# Tuning a minibinder against a Flavobacteriaceae sorting-domain protein

The target is a Por secretion system C-terminal sorting domain-containing protein from Flavobacteriaceae. The starting binder has 69 residues, forming a helix and four strands, and it has no dependable position on the target. All structures and outcomes here are computed predictions, not measurements.

Target sequence: MKQFYILIIISLLNLNYLSAQITFEWLTATDNGSTITETIDGITVTFHGANDETSDVIINTPSGYCNSSNNVSWEITDTMLVSFSFSEPVDIASIIAFNGRGQSNTYTFTAIGGENSPVIASIVDGCAPAVSLNWINVTSFTVSTPTENQFGFDNLVLKSSSTLSIFDISLKETVNVFPNPTSDFIQISGLIEDEKYIIYSVLGEELKNGVISSKEKIGIQHLNKGMYFLKLENGNTLKFIKE

Starting binder: SLPEFLERILKPFFRSLGEDLEFKFLSQVEDRDGNPVLFYNVVDKDTGEKMSATVVRFPDGSLRVYLRR

Backbone model:
């Protein structure tokens, strides 16, 4: 038996409907002492300094770099390692990084979570292009340098690692009334479920209603000769001729 | 009901993709065009993974399913 005989499965995955990307610009960030947090759309990013020092972890307002309005930094003293953590796994596209020592340094970005390779970038004093990370399923990451450094960051671009899939389902069921023409009864082929129906005259007068199942006969011997419409609850309208 | 009718379509659809899903109806609204929009909690019966689904039914009877894992 084939209740879904014409079920055409059309599945369309539209990658443009993945979780919206969020840019952390630190405009609403909170200074917690040794950390800085910002929450956007339920995702909290935490910037961790090198240690528990509160004077070195700073929100700069305004930043003064790259026309950004704010940034987060470790400055005042130098360190070789800072980190970020997230309230949930994220996919990370990019980050803007600054060097606060007035010279270049080699930044190594190392992800925790996912199967993500480290990213190495030369960060100069001043405004630089965003560093592309293209990481998936990250819970935290570190940023390290081979020598003592002052770190600044802005425009951390990420989204939740939750996946949105979009499916389009088209029911190409051919619903037919038979026999047509008829004298005594009608049946409907191709129903996937029992449905409510209404029979109308050509003038729009409701003549009969009920629930129809597959292979059930609807008696119409009492109808006058002519054309009629059968409307189903699913939206289909079928025409039949009583003779 | 509409939620139960759509479940009977959705379960075999996802099973044909290799997924054995259970749908729990939450609520229904209409979009700006008057199309029914149904919200479900979804569980993978094999793995226990929890998901959410939003289902839109168009006038021609077709469905669009937004499944968030």
């Amino acid at each position: 038996m084939k209740q879904f005989y014409i079920l055409i499965i059309i599945s369309l995955l539209n990658l443009n409907y993945l979780s919206a990307q969020i840019t952390f610009e630190w405009l609403t960030a909170t200074d917690n002492g040794s950390t800085i947090t910002e929450t956007i759309d339920g995702i909290t990013v935490t910037f961790h300094g090198a240690n528990d020092e509160t004077s070195d972890v700073i929100i700069n307002t305004p930043s003064g770099y790259c026309n950004s309005s704010n940034n987060v930094s470790w400055e005042i003293t130098d360190t070789m390692l800072v980190s970020f953590s997230f309230s949930e796994p994220v996919d990370i596209a990019s980050i803007i990084a600054f060097n606060g020592r007035g010279q270049s340094n080699t930044y190594t970005f190392t992800a925790i979570g996912g199967e993500n390779s480290p990213v190495i970038a030369s960060i100069v004093d001043g405004c630089a292009p965003a560093v592309s990370l293209n990481w998936i399923n990250v819970t935290s990451f570190t940023v390290s340098t081979p020598t003592e450094n002052q770190f600044g960051f802005d425009n951390l671009v990420l989204k939740s690692s939750s996946t949105l899939s979009i499916f389009d389902i088209s029911l190409k069921e051919t619903v037919n009334v038979f026999p047509n023409p008829t004298s005594d009864f009608i049946q409907i082929s191709g129903l996937i479920e029992d449905e409510k129906y209404i029979i109308y005259s050509v003038l729009g007068e409701e003549l009969k209603n009920g629930v129809i199942s597959s292979k059930e006969k609807i008696g119409i011997q009492h109808l006058n000769k002519g054309m009629y419409f059968l409307k189903l609850e699913n939206g289909n309208t079928l025409k039949f001729i009583k003779e | 009901s509409l939620p139960e009718f759509l479940e009977r379509i959705l379960k075999p659809f996802f099973r044909s993709l290799g997924e054995d899903l259970e749908f729990k109806f939450l609520s229904q609204v209409e979009d700006r065009d008057g199309n029914p929009v149904l919200f479900y909690n979804v569980v993978d019966k094999d793995t226990g993974e929890k998901m959410s689904a939003t289902v839109v039914r168009f006038p021609d009877g077709s469905l669009r399913v937004y499944l968030r894992r």

Mutations are always in the binder, and every residue named with a number above 69 belongs to the target.

1. What does Phe14→Leu/Val29→Thr/Asp31→Asn do to predicted affinity? Phe14 is in the helix and the others are in strand 1, all without known partners. It lowers it. The binder remains unplaced, so contacts cannot say why.

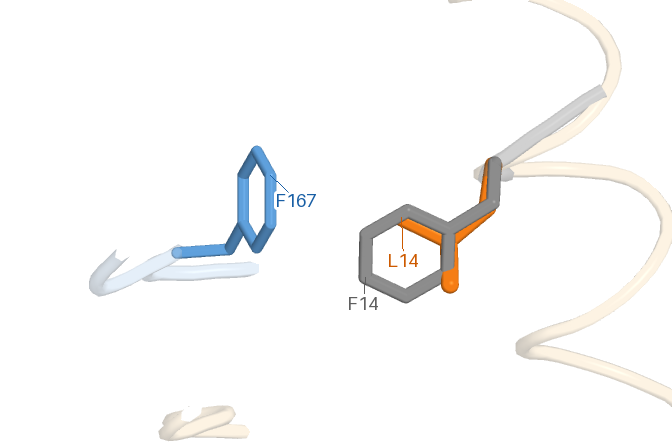
Phe14→Leu near target Phe167, superimposed, with the old side chain gray, the new one orange and target residues blue. The close-ups each come from a single predicted structure, whose polar contacts are dashed; a bond that most other predictions lack is treated as absent in the text.

2. If the binder carried Arg32→Lys/Leu63→Met, in a loop and strand 4, would its modelled binding get stronger? No, it would stay about the same. Both swaps are conservative, keeping a positive charge and a greasy side chain, and no clear pose emerges.

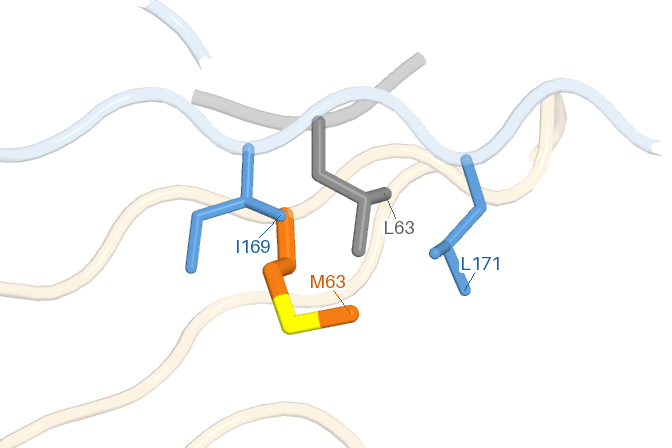
Leu63→Met with target Ile169 and Leu171.

3. Does Leu17→Arg/Arg32→Lys/Leu63→Met, which also puts a charge on the helix, retain less predicted affinity than the running best? No, it retains about the same, and its position is still uncertain.

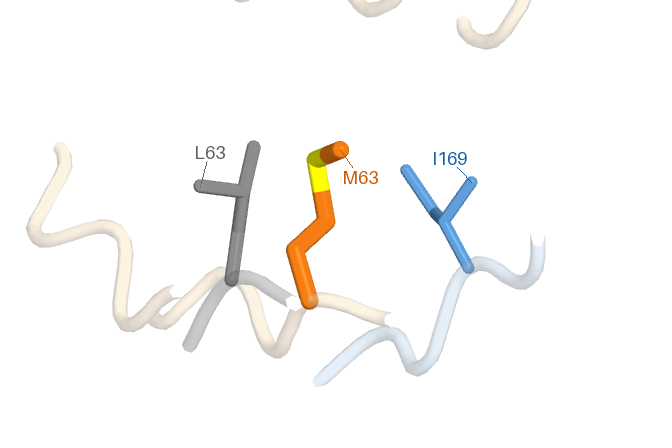
Leu63→Met beside target Ile169.

4. What does Phe13→Pro/Leu63→Met, in the helix and strand 4, do to computed affinity? It lowers it. There is no reliable interface to inspect, but proline lacks the backbone NH that a helix relies on and is the likelier cause.

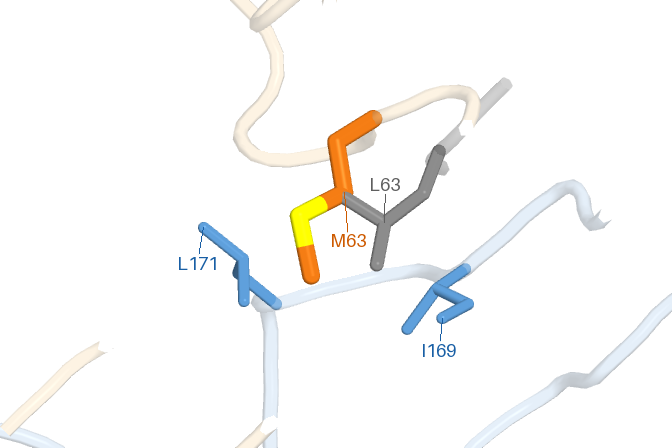
Leu63→Met, superimposed, with target Ile169 and Leu171.

5. Would Leu17→Arg/Arg32→Lys, changing only the helix and loop, strengthen predicted binding? No, it would stay about the same. The binder still finds no definite site, and the start remains the running best.

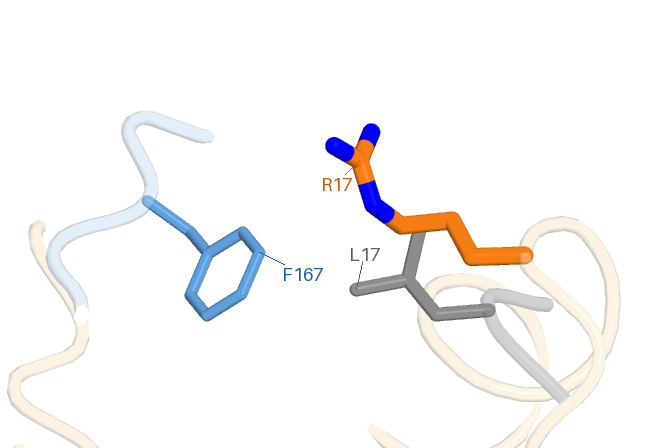
Leu17→Arg beside target Phe167.

6. Does Phe5→Tyr/Arg64→Ala/Val65→Thr, in the helix and strand 4, retain less modelled affinity? Yes, it retains less. It removes a charge and makes two hydrophobic residues more polar, but without a settled pose the cause is unclear.

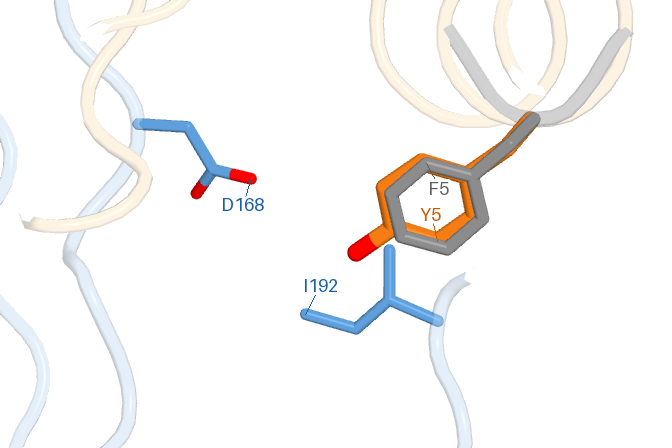
Phe5→Tyr, superimposed, with target Asp168 and Ile192.

7. What does Val29→Thr/Asp31→Asn, confined to strand 1, do to predicted affinity? It raises it sharply, making this the running best. The binder now settles on the target: Asn31 hydrogen-bonds to Glu115 and rests against it, while Thr29 grazes Ser117. Aspartate may have been repelled by that glutamate, though the two mutations are not separated. Design 1 differs from this one only by Phe14→Leu, so that swap is enough to undo the gain.

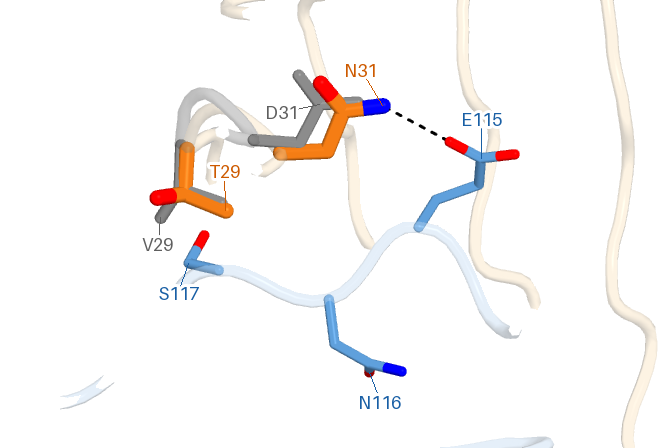
Asp31→Asn and Val29→Thr, superimposed, with target Glu115, Asn116 and Ser117.

8. Would Phe14→Leu/Leu63→Met strengthen modelled binding? Phe14 lies against target Phe167, and Leu63 makes a backbone hydrogen bond with Ile169. No, it would weaken greatly, and the pose becomes unreliable. As in design 1, leucine seems unable to replace the contact between two aromatic rings.

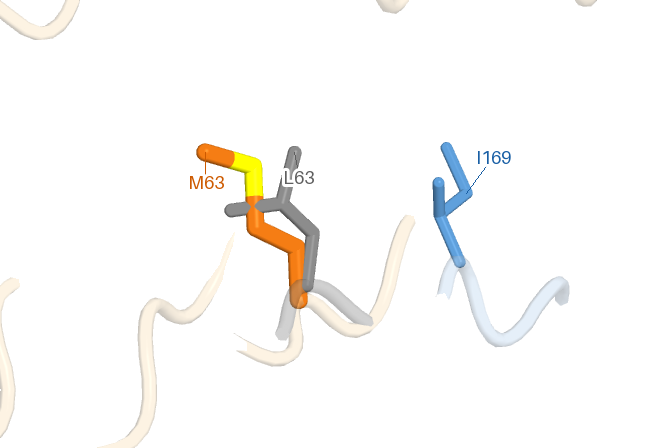
Leu63→Met, superimposed, beside target Ile169.

9. Does Phe5→Tyr/Phe58→Gln/Ser62→Arg retain less predicted affinity? Phe5 rests on target Ile192 and Glu193, Phe58 in strand 3 covers Glu115, and Ser62 in strand 4 brushes Ile169 and Ser170. Yes, it retains far less. Tyr5 shifts to hydrogen-bond with Glu173 and touch Glu195 and Asn234, and Leu63 reaches Leu171, while Arg62 remains marginal. Gln58 only skims Glu115, and binder Arg64 loses its salt bridge to it. A looser grip on Glu115 plausibly outweighs the new contacts.

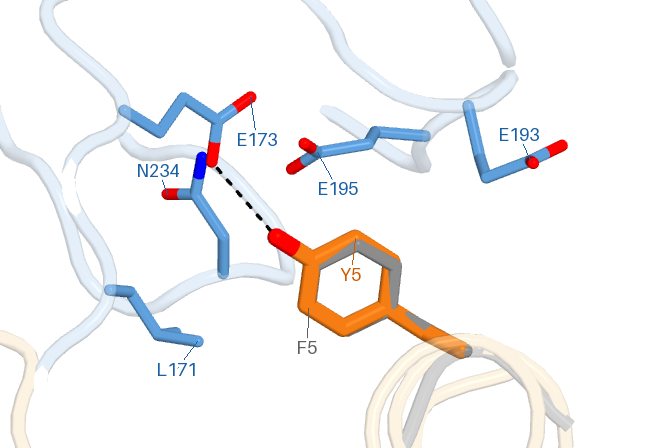
Phe5→Tyr, superimposed, with target Leu171, Glu173, Glu193, Glu195 and Asn234.

10. What does Leu63→Met/Arg69→Ser do to computed affinity? Leu63 pairs with the backbone of target Ile169, and the terminal Arg69 just reaches Thr163. It lowers it. Met63 keeps the pairing and adds packing on Ile169, while Ser69 has no lasting partner. Binder Ser1 gains a hydrogen bond to Glu233, and Glu4 forms a salt bridge with Lys196 but also nears Glu233. That repulsion, or losing a positive charge near an acidic site, may account for the drop.

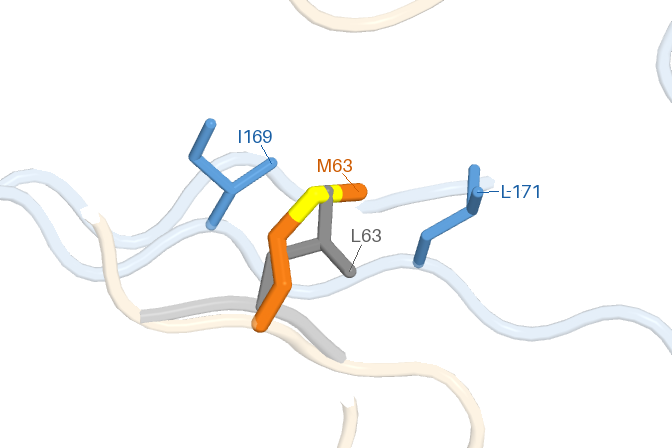
Leu63→Met, superimposed, with target Ile169 and Leu171.

11. Would Arg32→Lys/Val56→Ala/Leu63→Met strengthen predicted binding? Arg32 hydrogen-bonds to the backbone of target Ala111 and leans on Pro118, Val56 in strand 3 touches Glu115, and Leu63 pairs with Ile169. Yes, it would, and this becomes the running best. Lys32 keeps Pro118 and trades the Ala111 bond for a backbone bond with Asn116. Ala56 still touches Glu115, and Met63 adds packing on Ile169. The fit may be snugger, but no single mutation can be credited.

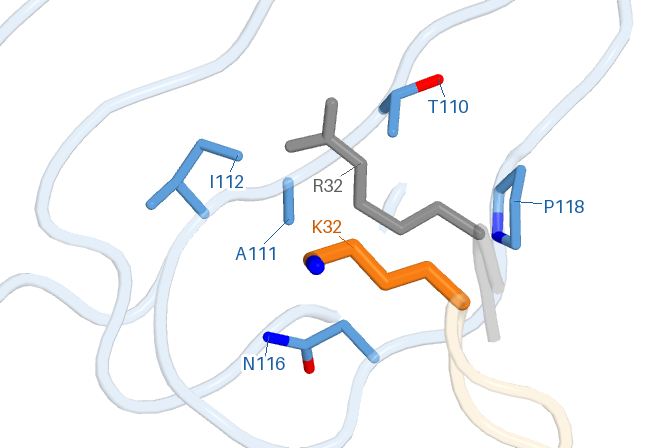
Arg32→Lys with target Thr110, Ala111, Ile112, Asn116 and Pro118.

12. Does Phe14→Met/Thr47→Val retain less modelled affinity? Phe14 sits against target Phe167, while Thr47 is in a loop with no consistent partner. Yes, it retains much less, and the binder loses its defined position. Methionine, like leucine, is hydrophobic but lacks the flat ring this spot appears to need.

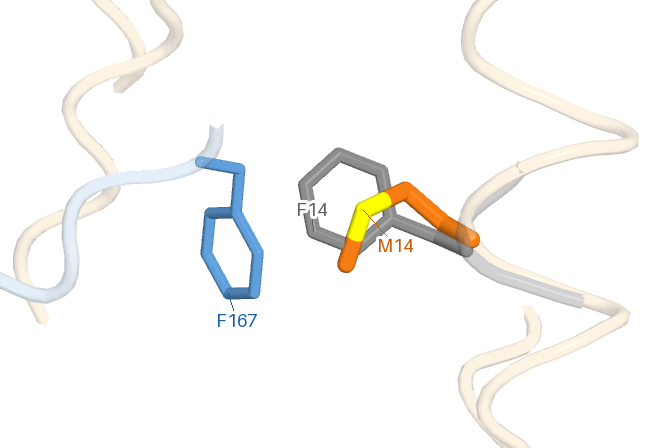
Phe14→Met, superimposed, beside target Phe167.

13. What does Leu10→Val/Phe13→Pro/Leu17→Arg do to predicted affinity? Along the helix, Leu10 grazes target Ile169, Phe13 contacts Phe167 and Ile169, and Leu17 contacts Phe167. It lowers it steeply, leaving no trustworthy pose. All three alter one hydrophobic face, and proline probably distorts the helix as well as removing a ring.

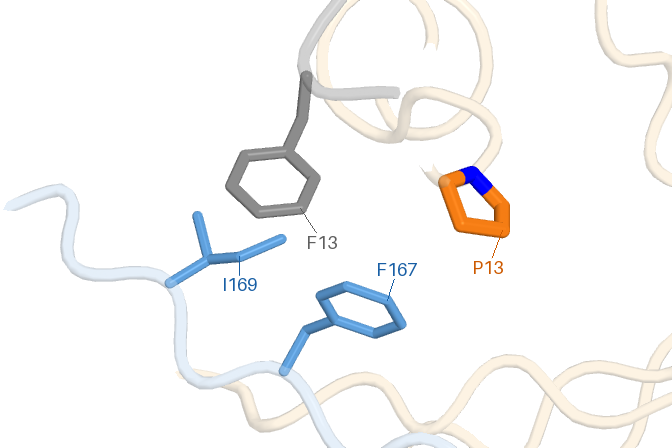
Phe13→Pro, superimposed, with target Phe167 and Ile169.

14. Would Phe13→Pro/Leu17→Arg/Arg57→Gln strengthen computed binding? The two helix residues meet target Phe167, while Arg57 in strand 3 has no regular contact. No, it would weaken greatly, and the binder again has no clear placement. Pro13 is the common thread with designs 4 and 13, although it is never tested alone.

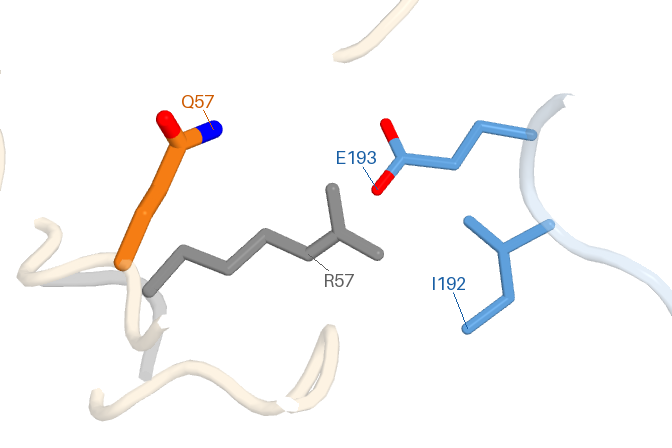
Arg57→Gln, superimposed, with target Ile192 and Glu193.

15. Does Asn31→Asp/Lys32→Tyr retain less predicted affinity? Asn31 hydrogen-bonds to target Glu115, and Lys32 engages Asn116 and Pro118. Yes, it retains far less, with no firm pose. Restoring an acid beside Glu115 fits the repulsion proposed in design 7, though the bulky tyrosine could also disturb the loop.

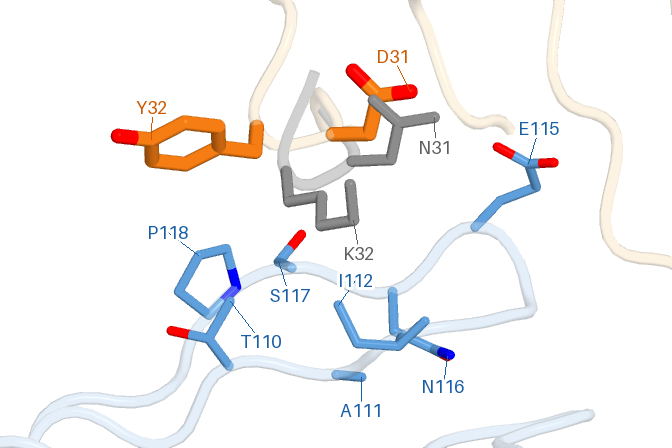
Lys32→Tyr and Asn31→Asp, superimposed, with target Thr110 to Ile112 and Glu115 to Pro118.

16. What does Arg57→Glu/Pro59→Asp/Arg68→Trp do to modelled affinity? Arg57 and the loop residue Pro59 make no steady contact. Arg68 in strand 4 forms a salt bridge with target Asp91 and rests on Leu164, close to the like-charged Lys159. It lowers it heavily, and the pose is no longer dependable. Tryptophan cannot make that salt bridge, and two added acids likely suit this acidic site poorly.

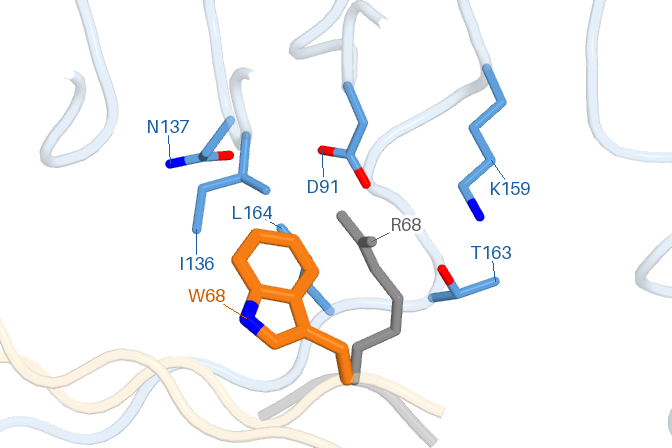
Arg68→Trp, superimposed, with target Asp91, Ile136, Asn137, Lys159, Thr163 and Leu164.

17. Would Leu17→Arg/Lys50→Pro/Arg57→Gln strengthen predicted binding? Leu17 touches target Phe167, while the two strand 3 residues have no stable partners. Yes, it would, and all three are kept. Arg17 still lies against Phe167, perhaps through a cation–π interaction, and Pro50 and Gln57 make no lasting contact, so the contacts do not explain the gain. Arg17 and Gln57 also appear in design 14, which strengthens the case against Pro13.

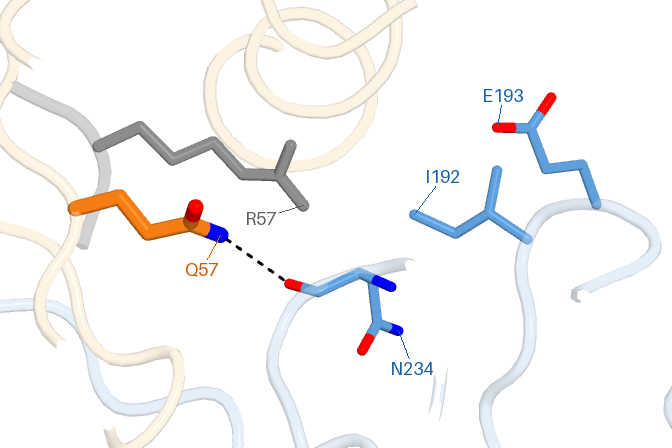
Arg57→Gln with target Ile192, Glu193 and Asn234.

The last design is the best overall, carrying the mutations from designs 7, 11 and 17. It has a well-defined modelled interface and is predicted to bind far better than the start.

Final binder: SLPEFLERILKPFFRSRGEDLEFKFLSQTENKDGNPVLFYNVVDKDTGEPMSATVAQFPDGSMRVYLRR

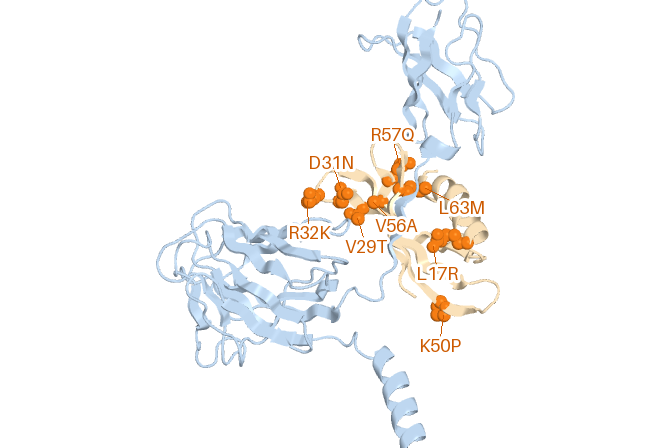
The final complex, with the target pale blue, the binder pale orange and the side chains that differ from the start as orange spheres.

So what does this target want? The predictions favor a binder strand that pairs with its backbone, with Met63, Val65 and Leu67 bonding to target Ile169, Phe167 and Ser165. Beside that strand, they favor an unbroken helix with aromatic rings at 13 and 14 against Phe167. Position 17 accepts leucine or arginine, and binder Phe5 and Ile9 cover target Leu171.

The other focus is target Glu115. The models favor a neutral hydrogen-bond donor at binder position 31, a salt bridge from Arg64, a hydrogen bond from Tyr66 and cover from Phe58. Nearby, binder Thr29 and Lys32 hold the target loop from Asn116 to Pro118. Positive charges meet the surrounding acids: Arg8 pairs with Glu193, Arg64 also with Asp168, and Arg68 with Asp91.

The predictions disfavor leucine or methionine at 14 and proline at 13. With less certainty, since these changes come bundled with others, they also argue against an acid at 31, losing the ring at 58 and giving up the arginine at 68.